Nanobody binding to a nucleotidyltransferase domain-containing protein

The surface covered by this nanobody comprised one face of a helix, a neighbouring strand and nearby loops. The target was a nucleotidyltransferase domain-containing protein from Candidatus Acidulodesulfobacterales, possibly a single domain of it. All structures and binding outcomes here were computer predictions, not measurements.

Target sequence: MKSLKTLNLKDNEVQAITELKKRILQLYPDAAIVLFGSKARGDFNKDSDIDLLILLDAAVNSKVESNIISNALSNVYLKYPDNVFNILIKNENEWNHYKGNPFLKENINKEGIYI

Starting nanobody: QVQLQESGGGLVQAGGSLRLSCAASGNIFNIVLMGWYRQAPGKERELVASIKRDDSIKYADSVKGRFTISRDNAKNTVYLQMNSLKPEDTAVYYCAAFDYRPPPGSPDIRVSRFYWGQGTQVTVSS

The predicted pose of the binder on its target:
């Protein structure tokens, strides 16, 4: 894991991200987790959201989303309730050919940190 | 922007029953899961029961067969029927709602937030 401590995040935030990564990998062992946004850039305040891209080998549908909600995000909020996660879930191949918001893709490519 | 109000807690003898209610108000259209969680003194908060928008239900093993979660969509209210109560069920019971929605102008991203009620005490005497 790339060290989250180099990002000057609060201990609570590091623990929450670490727990979320652990639970996502339990569900989808080949997943990659990319931190982006203000936490990755270092220009955040204490109320800033945690922006994560979750890249999966598998197709992303409502069942996959529901599984991550029920068996990962919900458990993390149990232990670390003061966090807000902004989640982008994509199949890795579809992300490589992403046709959506080009600024979002460019920003994540530039500032994203694999964790 | 989501408010949750629990009711129905109290003191009950072992083997008794209680019914908890949780009314949701505010910006509730993106709530994908509601549930009941509990915290006993000195313990971590744990899932008791949850119900998703599609009506799929999950229970903690310790309450299966004794507790039933249900929802009244017209009232935006979730219930927990607790039967065959045991002293180990003693805890503060919290209603929770999981909001999972796109922010304006960003259809691919989901903001996830967990809203909590203030809690209601359930005490089961032996």
């Amino acid at each position: 894991m790339k060290s989250l401590k180099t990002l000057n995040l609060k201990d609570n935030e590091v623990q929450a991200i670490t727990e979320l990564k652990k639970r996502i990998l339990q569900l989808y062992p080949d997943a990659a987790i990319v931190l982006f946004g203000s936490k990755a850039r270092g220009d955040f305040n204490k109320d800033s959201d945690i922006d994560l891209l979750i890249l999966l080998d598998a197709a992303v549908n409502s069942k996959v989303e529901s599984n991550i909600i029920s068996n990962a995000l919900s458990n993390v909020y149990l232990k670390y309730p003061d966090n807000v996660f902004n989640i982008l879930i994509k199949n890795e191949n579809e992300w490589n050919h992403y046709k959506g918001n080009p600024f979002l893709k460019e920003n994540i490519n530039k500032e994203g940190i694999y964790i | 922007q989501v408010q949750l109000q629990e009711s129905g807690g109290g003191l009950v003898q072992a083997g008794g029953s209680l019914r908890l209610s949780c009314a949701a108000s505010g910006n509730i259209f993106n709530i994908v899961l509601m549930g009941w969680y509990r915290q006993a003194p000195g313990k971590e908060r744990e899932l008791v029961a949850s119900i998703k928008r599609d009506d799929s239900i999950k229970y903690a093993d310790s309450v299966k067969g004794r507790f039933t979660i249900s929802r009244d969509n017209a009232k935006n209210t979730v219930y927990l029927q607790m039967n065959s109560l045991k002293p180990e069920d003693t805890a503060v019971y919290y209603c929770a709602a999981f909001d999972y929605r796109p922010p304006p102008g960003s259809p691919d991203i989901r903001v996830s937030r967990f809203y909590w009620g203030q809690g209601t005490q359930v005490t089961v005497s032996s």

Numbering ran sequentially along each chain, without an antibody scheme. Each candidate was built on and compared with the current lead, initially the starting nanobody.

The first candidate carried p.Phe98Ser and p.Arg110Tyr, both in CDR3, and its predicted interaction with the target suffered. Phe98 had rested against target Ile69, Leu73, Ser74 and Tyr77, while Arg110 formed a salt bridge with target Glu65. Serine offers little to a largely hydrophobic helix face, and tyrosine lacks the charge, but the variant could not be placed reliably.

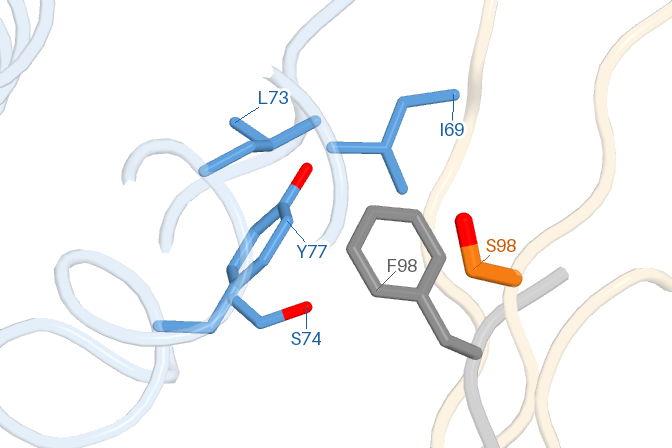
Close-up of p.Phe98Ser by target Ile69, Leu73, Ser74 and Tyr77, with the old side chain gray, the new one orange and target residues blue. Here and below, any dashes link polar atoms that lie close in one sampled model; the text counts only contacts that most of the models share.

According to the structural model, p.Asp108Ile with p.Arg113Glu greatly decreased binding. In CDR3, Asp108 had paired with target Lys90 and hydrogen-bonded to target Tyr98, neither of which an isoleucine side chain can do. Arg113, whose charge was reversed, had lain against target Val84. The new contacts remained uncertain.

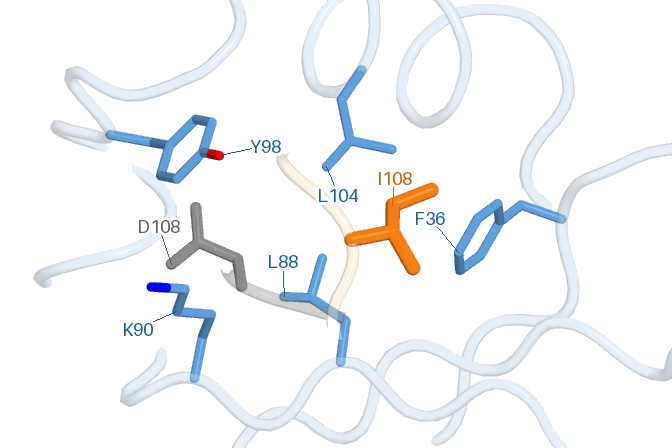
p.Asp108Ile, laid onto the earlier pose, near target Leu88, Lys90 and Tyr98.

Computed against the current lead, p.Phe98Tyr with p.Ile109Trp was negative for binding. Ile109, in CDR3, had packed against Asn86 and Leu88 of the target strand. Tryptophan may have crowded that spot, or the hydroxyl at 98 may have suited the helix poorly; no dependable pose emerged to show which.

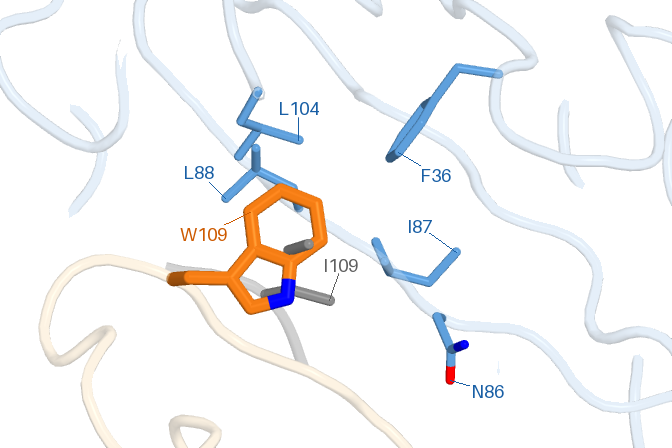
p.Ile109Trp near target Phe36, Asn86, Leu88 and Leu104.

Together, p.Phe98Lys and p.Asp108Glu left the nanobody a much weaker predicted binder. Glutamate preserved the charge that had faced target Lys90, whereas lysine introduced one where a ring had covered the helix. Burying that charge could be costly, although the binding arrangement was unresolved.

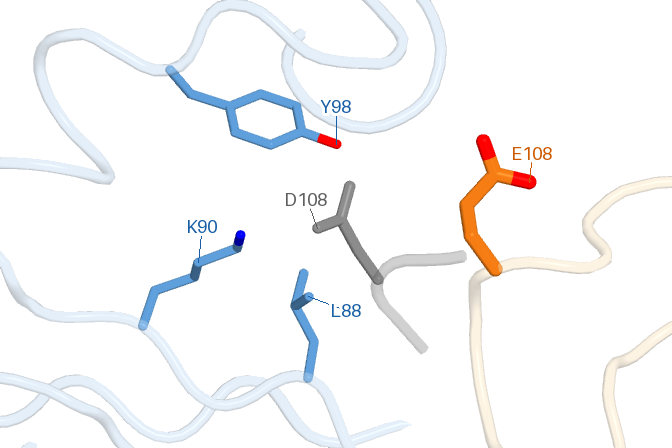
p.Asp108Glu, laid onto the earlier pose, near target Leu88, Lys90 and Tyr98.

The modelled interaction between the target and the p.Phe98Gly, p.Ser112Thr variant suffered badly. Ser112, in CDR3, had hydrogen-bonded to target Tyr77 and Phe85 through both backbone and side chain. Threonine added a branch in this close fit, while glycine removed the side chain at 98. Without a trustworthy pose, either could have been responsible.

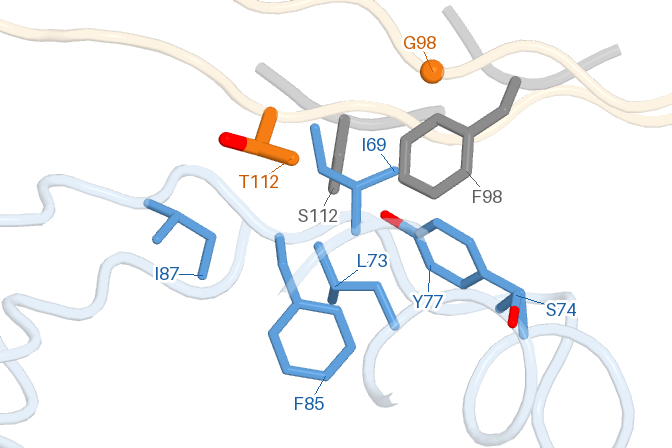
p.Ser112Thr and p.Phe98Gly near target Ile69, Leu73, Tyr77 and Phe85.

In the model, p.Arg113Trp decreased binding. Arginine had packed against target Val84, and a rigid, bulky ring may have fitted less well than its flexible chain. The variant's own contacts could not be established.

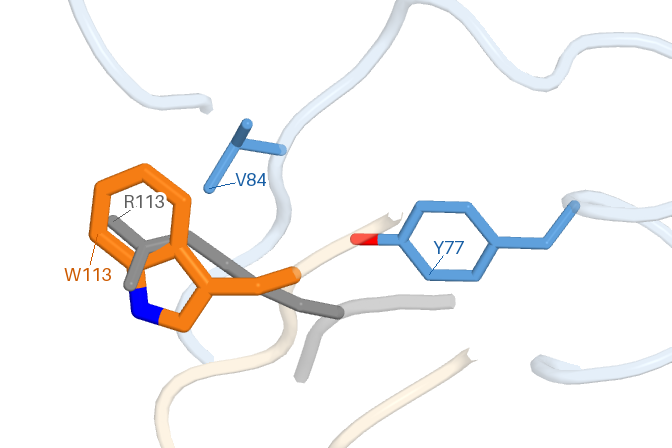
p.Arg113Trp near target Tyr77 and Val84.

Relative to the current lead, p.Ser112Ala was computed to be strongly positive for binding. Alanine gave up the hydroxyl's hydrogen bonds but kept the backbone bonds to target Tyr77 and Phe85, and still packed against Tyr77. A methyl group probably suited this hydrophobic niche better than a hydroxyl that had to shed its water. This candidate became the current lead.

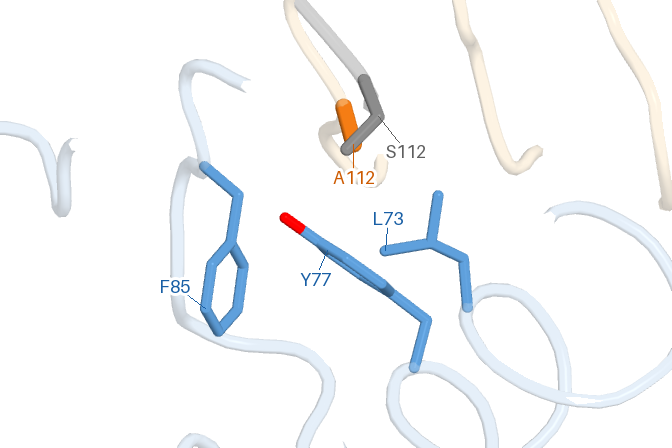
p.Ser112Ala near target Leu73, Tyr77 and Phe85.

On its own, p.Arg110Tyr left the nanobody a far weaker binder in the prediction. The backbone bond to target Ile87 survived, but the salt bridge to target Glu65 disappeared, as did binder Tyr100's contacts with Glu65 and binder Asp108's packing on target Lys90. In this background, nothing evidently made up for those losses.

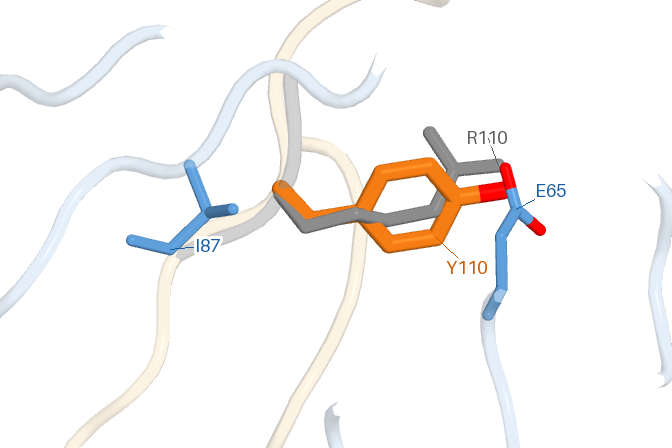
p.Arg110Tyr near target Glu65 and Ile87.

The predicted interaction suffered heavily with p.Ser50Gly and p.Arg113Ser. Position 50, in CDR2, only grazed target Leu78 before and after, and Ser113 still met target Val84. Binder Lys52 even gained a hydrogen bond to target Asn75, so the contacts did not explain the decline.

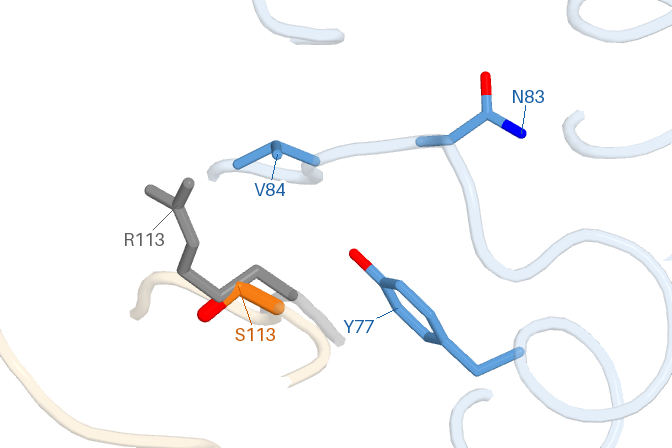
p.Arg113Ser near target Tyr77, Asn83 and Val84.

According to the model, p.Arg110Tyr combined with p.Phe114Met increased binding. The salt bridge to target Glu65 was again lost. Met114, in CDR3, covered target Tyr77 and Pro81 as phenylalanine had, while binder Tyr100 and Ile109 gained packing on target Ile87 and Leu88, respectively. Since Tyr110 alone had fared poorly on the same lead, methionine made the difference, perhaps because its flexibility let the loop settle against the strand. Both mutations entered the current lead.

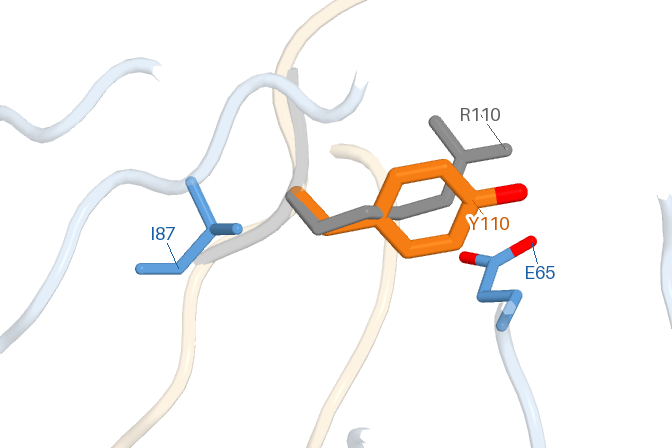
p.Arg110Tyr near target Glu65 and Ile87.

The computed outcome of p.Ala112Ile with p.Arg113Ser was sharply negative for binding. Ile112 touched target Ile69 but lost alanine's backbone bonds to target Tyr77 and Phe85, and Ser113 had no lasting contact. Framework residues Tyr37 and Arg45 also lost their bonds to target Tyr77 and Asp82. The branched isoleucine may have pushed the loop out of place, though it was not tested alone.

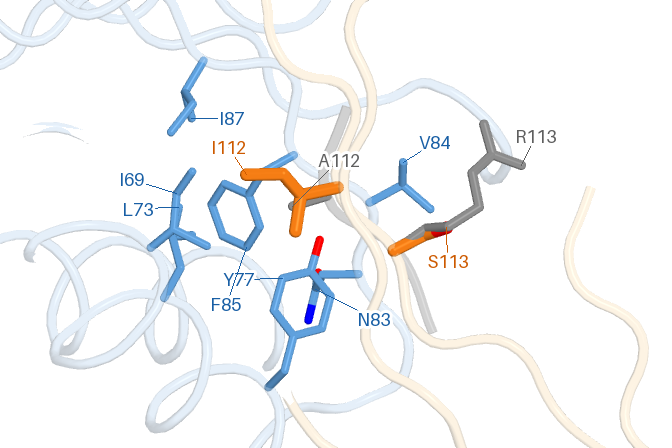
p.Ala112Ile and p.Arg113Ser near target Ile69, Tyr77, Val84 and Phe85.

The single mutation p.Asp108Phe made the nanobody a much weaker predicted binder. The salt bridge to target Lys90 and hydrogen bond to target Tyr98 gave way to glancing contact with target Ile87, Leu88 and Lys90. A nonpolar ring apparently could not replace a carboxylate between these polar partners.

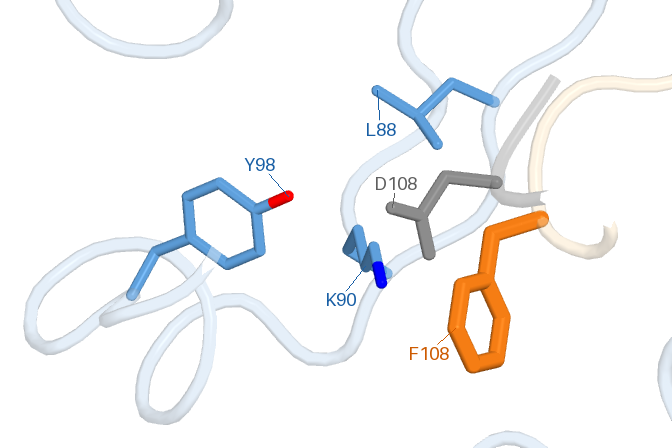
p.Asp108Phe near target Leu88, Lys90 and Tyr98.

The modelled interaction of the p.Lys52Val, p.Asp108Gln variant with the target suffered greatly. In CDR2, valine could not keep lysine's hydrogen bond to the backbone of target Ser70. Gln108 still bonded to target Tyr98 but, being neutral, lost the salt bridge to target Lys90. The pose shifted, and framework Tyr37 let go of the helix backbone, suggesting that one or both lost bonds had helped to orient the nanobody.

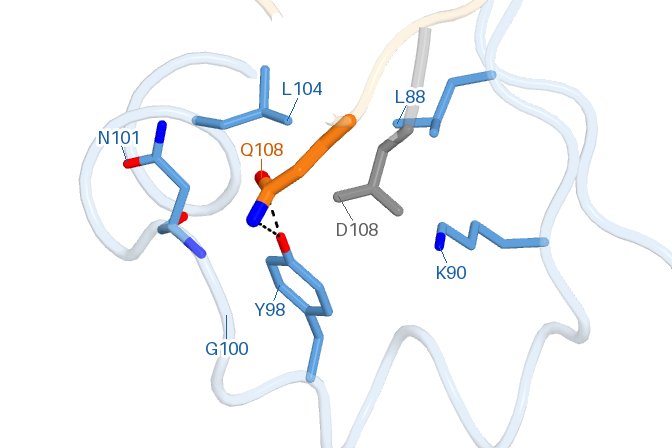
p.Asp108Gln near target Lys90, Tyr98 and Asn101.

The structural model indicated that p.Phe98Leu with p.Asp108Glu increased binding. Leu98 stayed on target Ser74 and Tyr77 while releasing Leu73. Glu108 retained the bonds to target Lys90 and Tyr98 and also packed against the latter. In CDR2, Ser50 gained packing on target Leu78 and Lys52 a bond to target Asn75. A smaller hydrophobe and a longer acid may have seated the nanobody better, and both were carried forward. The earlier setback with Glu108 may thus have reflected Lys98 or the different background.

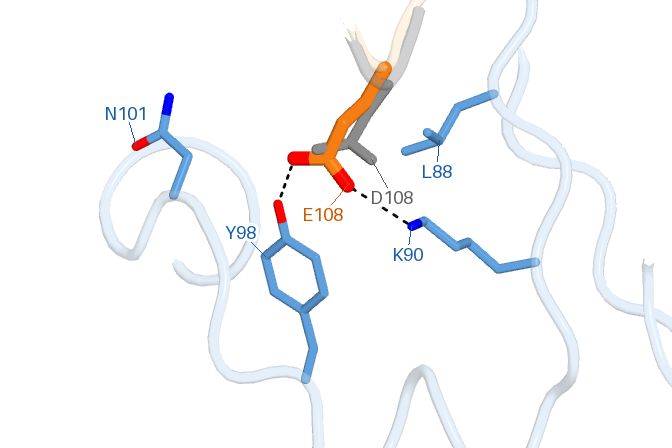
p.Asp108Glu near target Leu88, Lys90, Tyr98 and Asn101.

Computed against the current lead, p.Leu98Phe with p.Tyr100Leu was strongly negative for binding. Tyr100, in CDR3, had spanned target Ile69, Leu73 and Ile87, whereas leucine reached only Ile69. Phe98 traded target Ser74 for Leu73, and the recent CDR2 gains disappeared. New contacts between binder Tyr110 and target Glu65 apparently did not compensate.

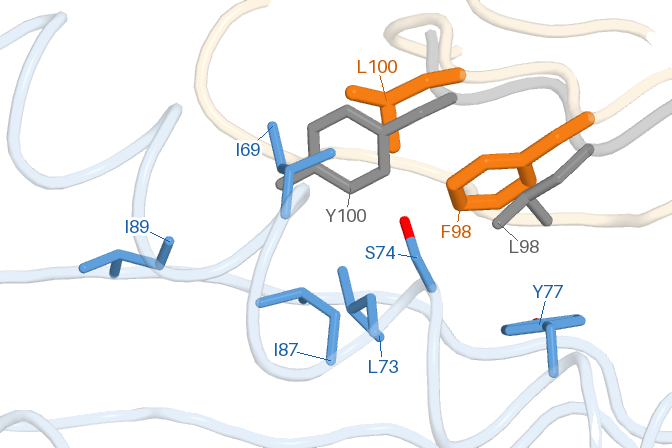
p.Leu98Phe and p.Tyr100Leu near target Ile69, Leu73, Tyr77 and Ile87.

With p.Leu98Ile and p.Ala112Tyr, the nanobody was expected to be a far weaker binder. Ile98 merely brushed the helix. Tyr112 reached widely, from target Glu65 to Ile89, but its backbone bonded to target Ile87 instead of Phe85. The pose moved and framework Tyr37 lost its bonds to the helix. The large ring probably found room only by displacing the nanobody.

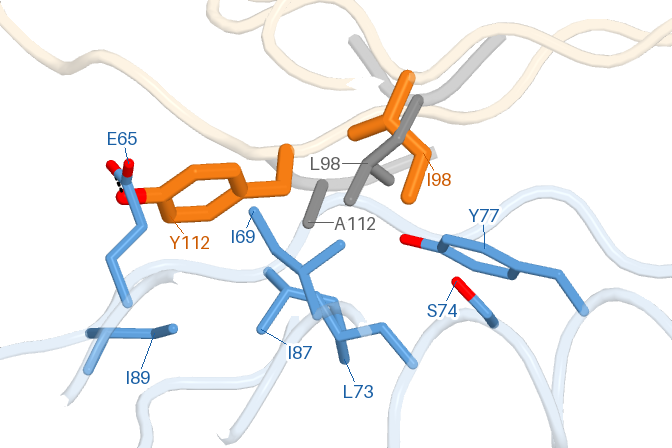
p.Ala112Tyr and p.Leu98Ile, with the old binder laid onto the new pose, near target Glu65, Leu73, Tyr77 and Ile87.

The predicted interaction between the target and the p.Lys52Arg variant suffered. Arginine kept lysine's hydrogen bonds to target Ser70 and Asn75, but binder Ser50 and Tyr100 lost their packing on target Leu78 and Ile87. The broader guanidinium group may have loosened the surrounding fit.

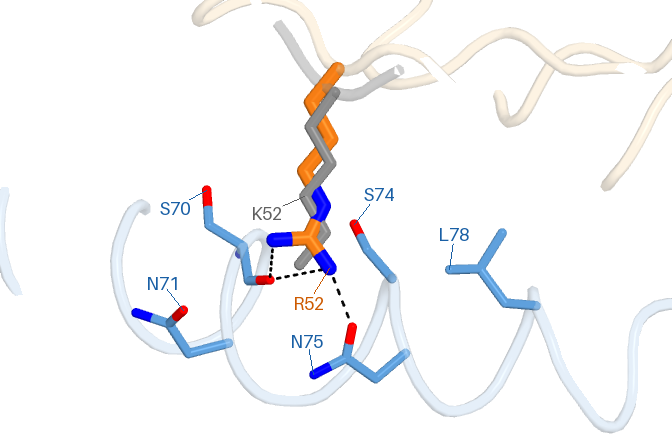
p.Lys52Arg near target Ser70, Asn75 and Leu78.

According to the model, p.Pro103Leu with p.Ser106Gln increased binding. Neither CDR3 position had touched the target consistently, and Leu103 still did not. The longer Gln106 hydrogen-bonded to target Asn101 and packed on target Leu104, although binder Tyr100 lost contact with target Ile87. That added reach was a plausible cause, but removing proline could also have relaxed the loop. Both mutations were kept.

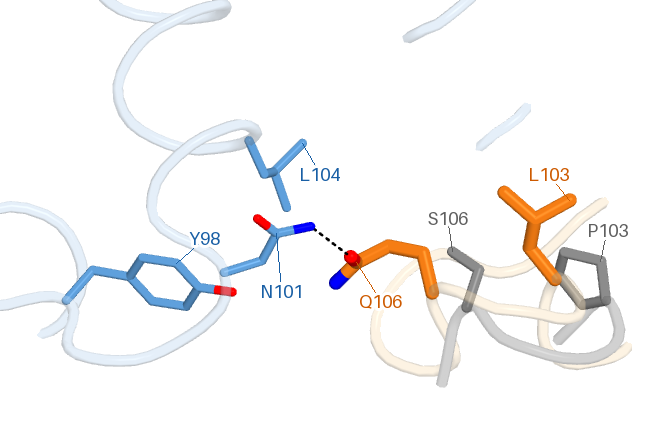
p.Ser106Gln and p.Pro103Leu near target Tyr98, Asn101 and Leu104.

This last candidate was the best overall, with a confidently modelled interface and far better predicted binding than the start. It carried p.Phe98Leu, p.Pro103Leu, p.Ser106Gln, p.Asp108Glu, p.Arg110Tyr, p.Ser112Ala and p.Phe114Met.

Final nanobody: QVQLQESGGGLVQAGGSLRLSCAASGNIFNIVLMGWYRQAPGKERELVASIKRDDSIKYADSVKGRFTISRDNAKNTVYLQMNSLKPEDTAVYYCAALDYRPLPGQPEIYVARMYWGQGTQVTVSS

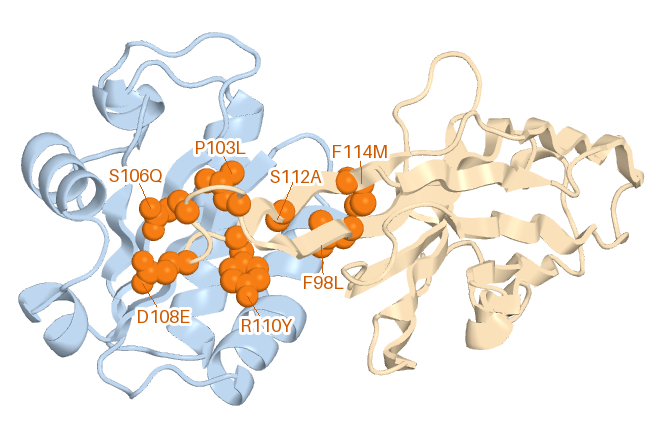
The final complex, with the target pale blue, the nanobody pale orange and the changed side chains as orange spheres.

Overall, the predictions favored closely fitting hydrophobic side chains along the target helix: leucine at binder position 98, the ring of Tyr100, and methionine at 114 over target Tyr77 and Pro81. The clearest gain came from alanine at 112, whose backbone, with that of 110, paired with the target strand. Tyrosine at 110 was favored only alongside Met114. On the polar side, the predictions favored an acid at 108 for target Lys90 and Tyr98, lysine at 52 for target Ser70 and Asn75, and possibly glutamine at 106 for target Asn101. Binder Ile109 and Arg113 held the strand, while framework Tyr37 and Arg45 held the helix end and following loop.

The changes to avoid, several seen only in pairs, were branched or bulky residues at 112, polar residues or glycine at 98, loss of the charge at 108, and replacement of Lys52 or Arg113. Extra contacts did not improve predicted binding when the pose shifted and the framework lost its bonds to the helix backbone.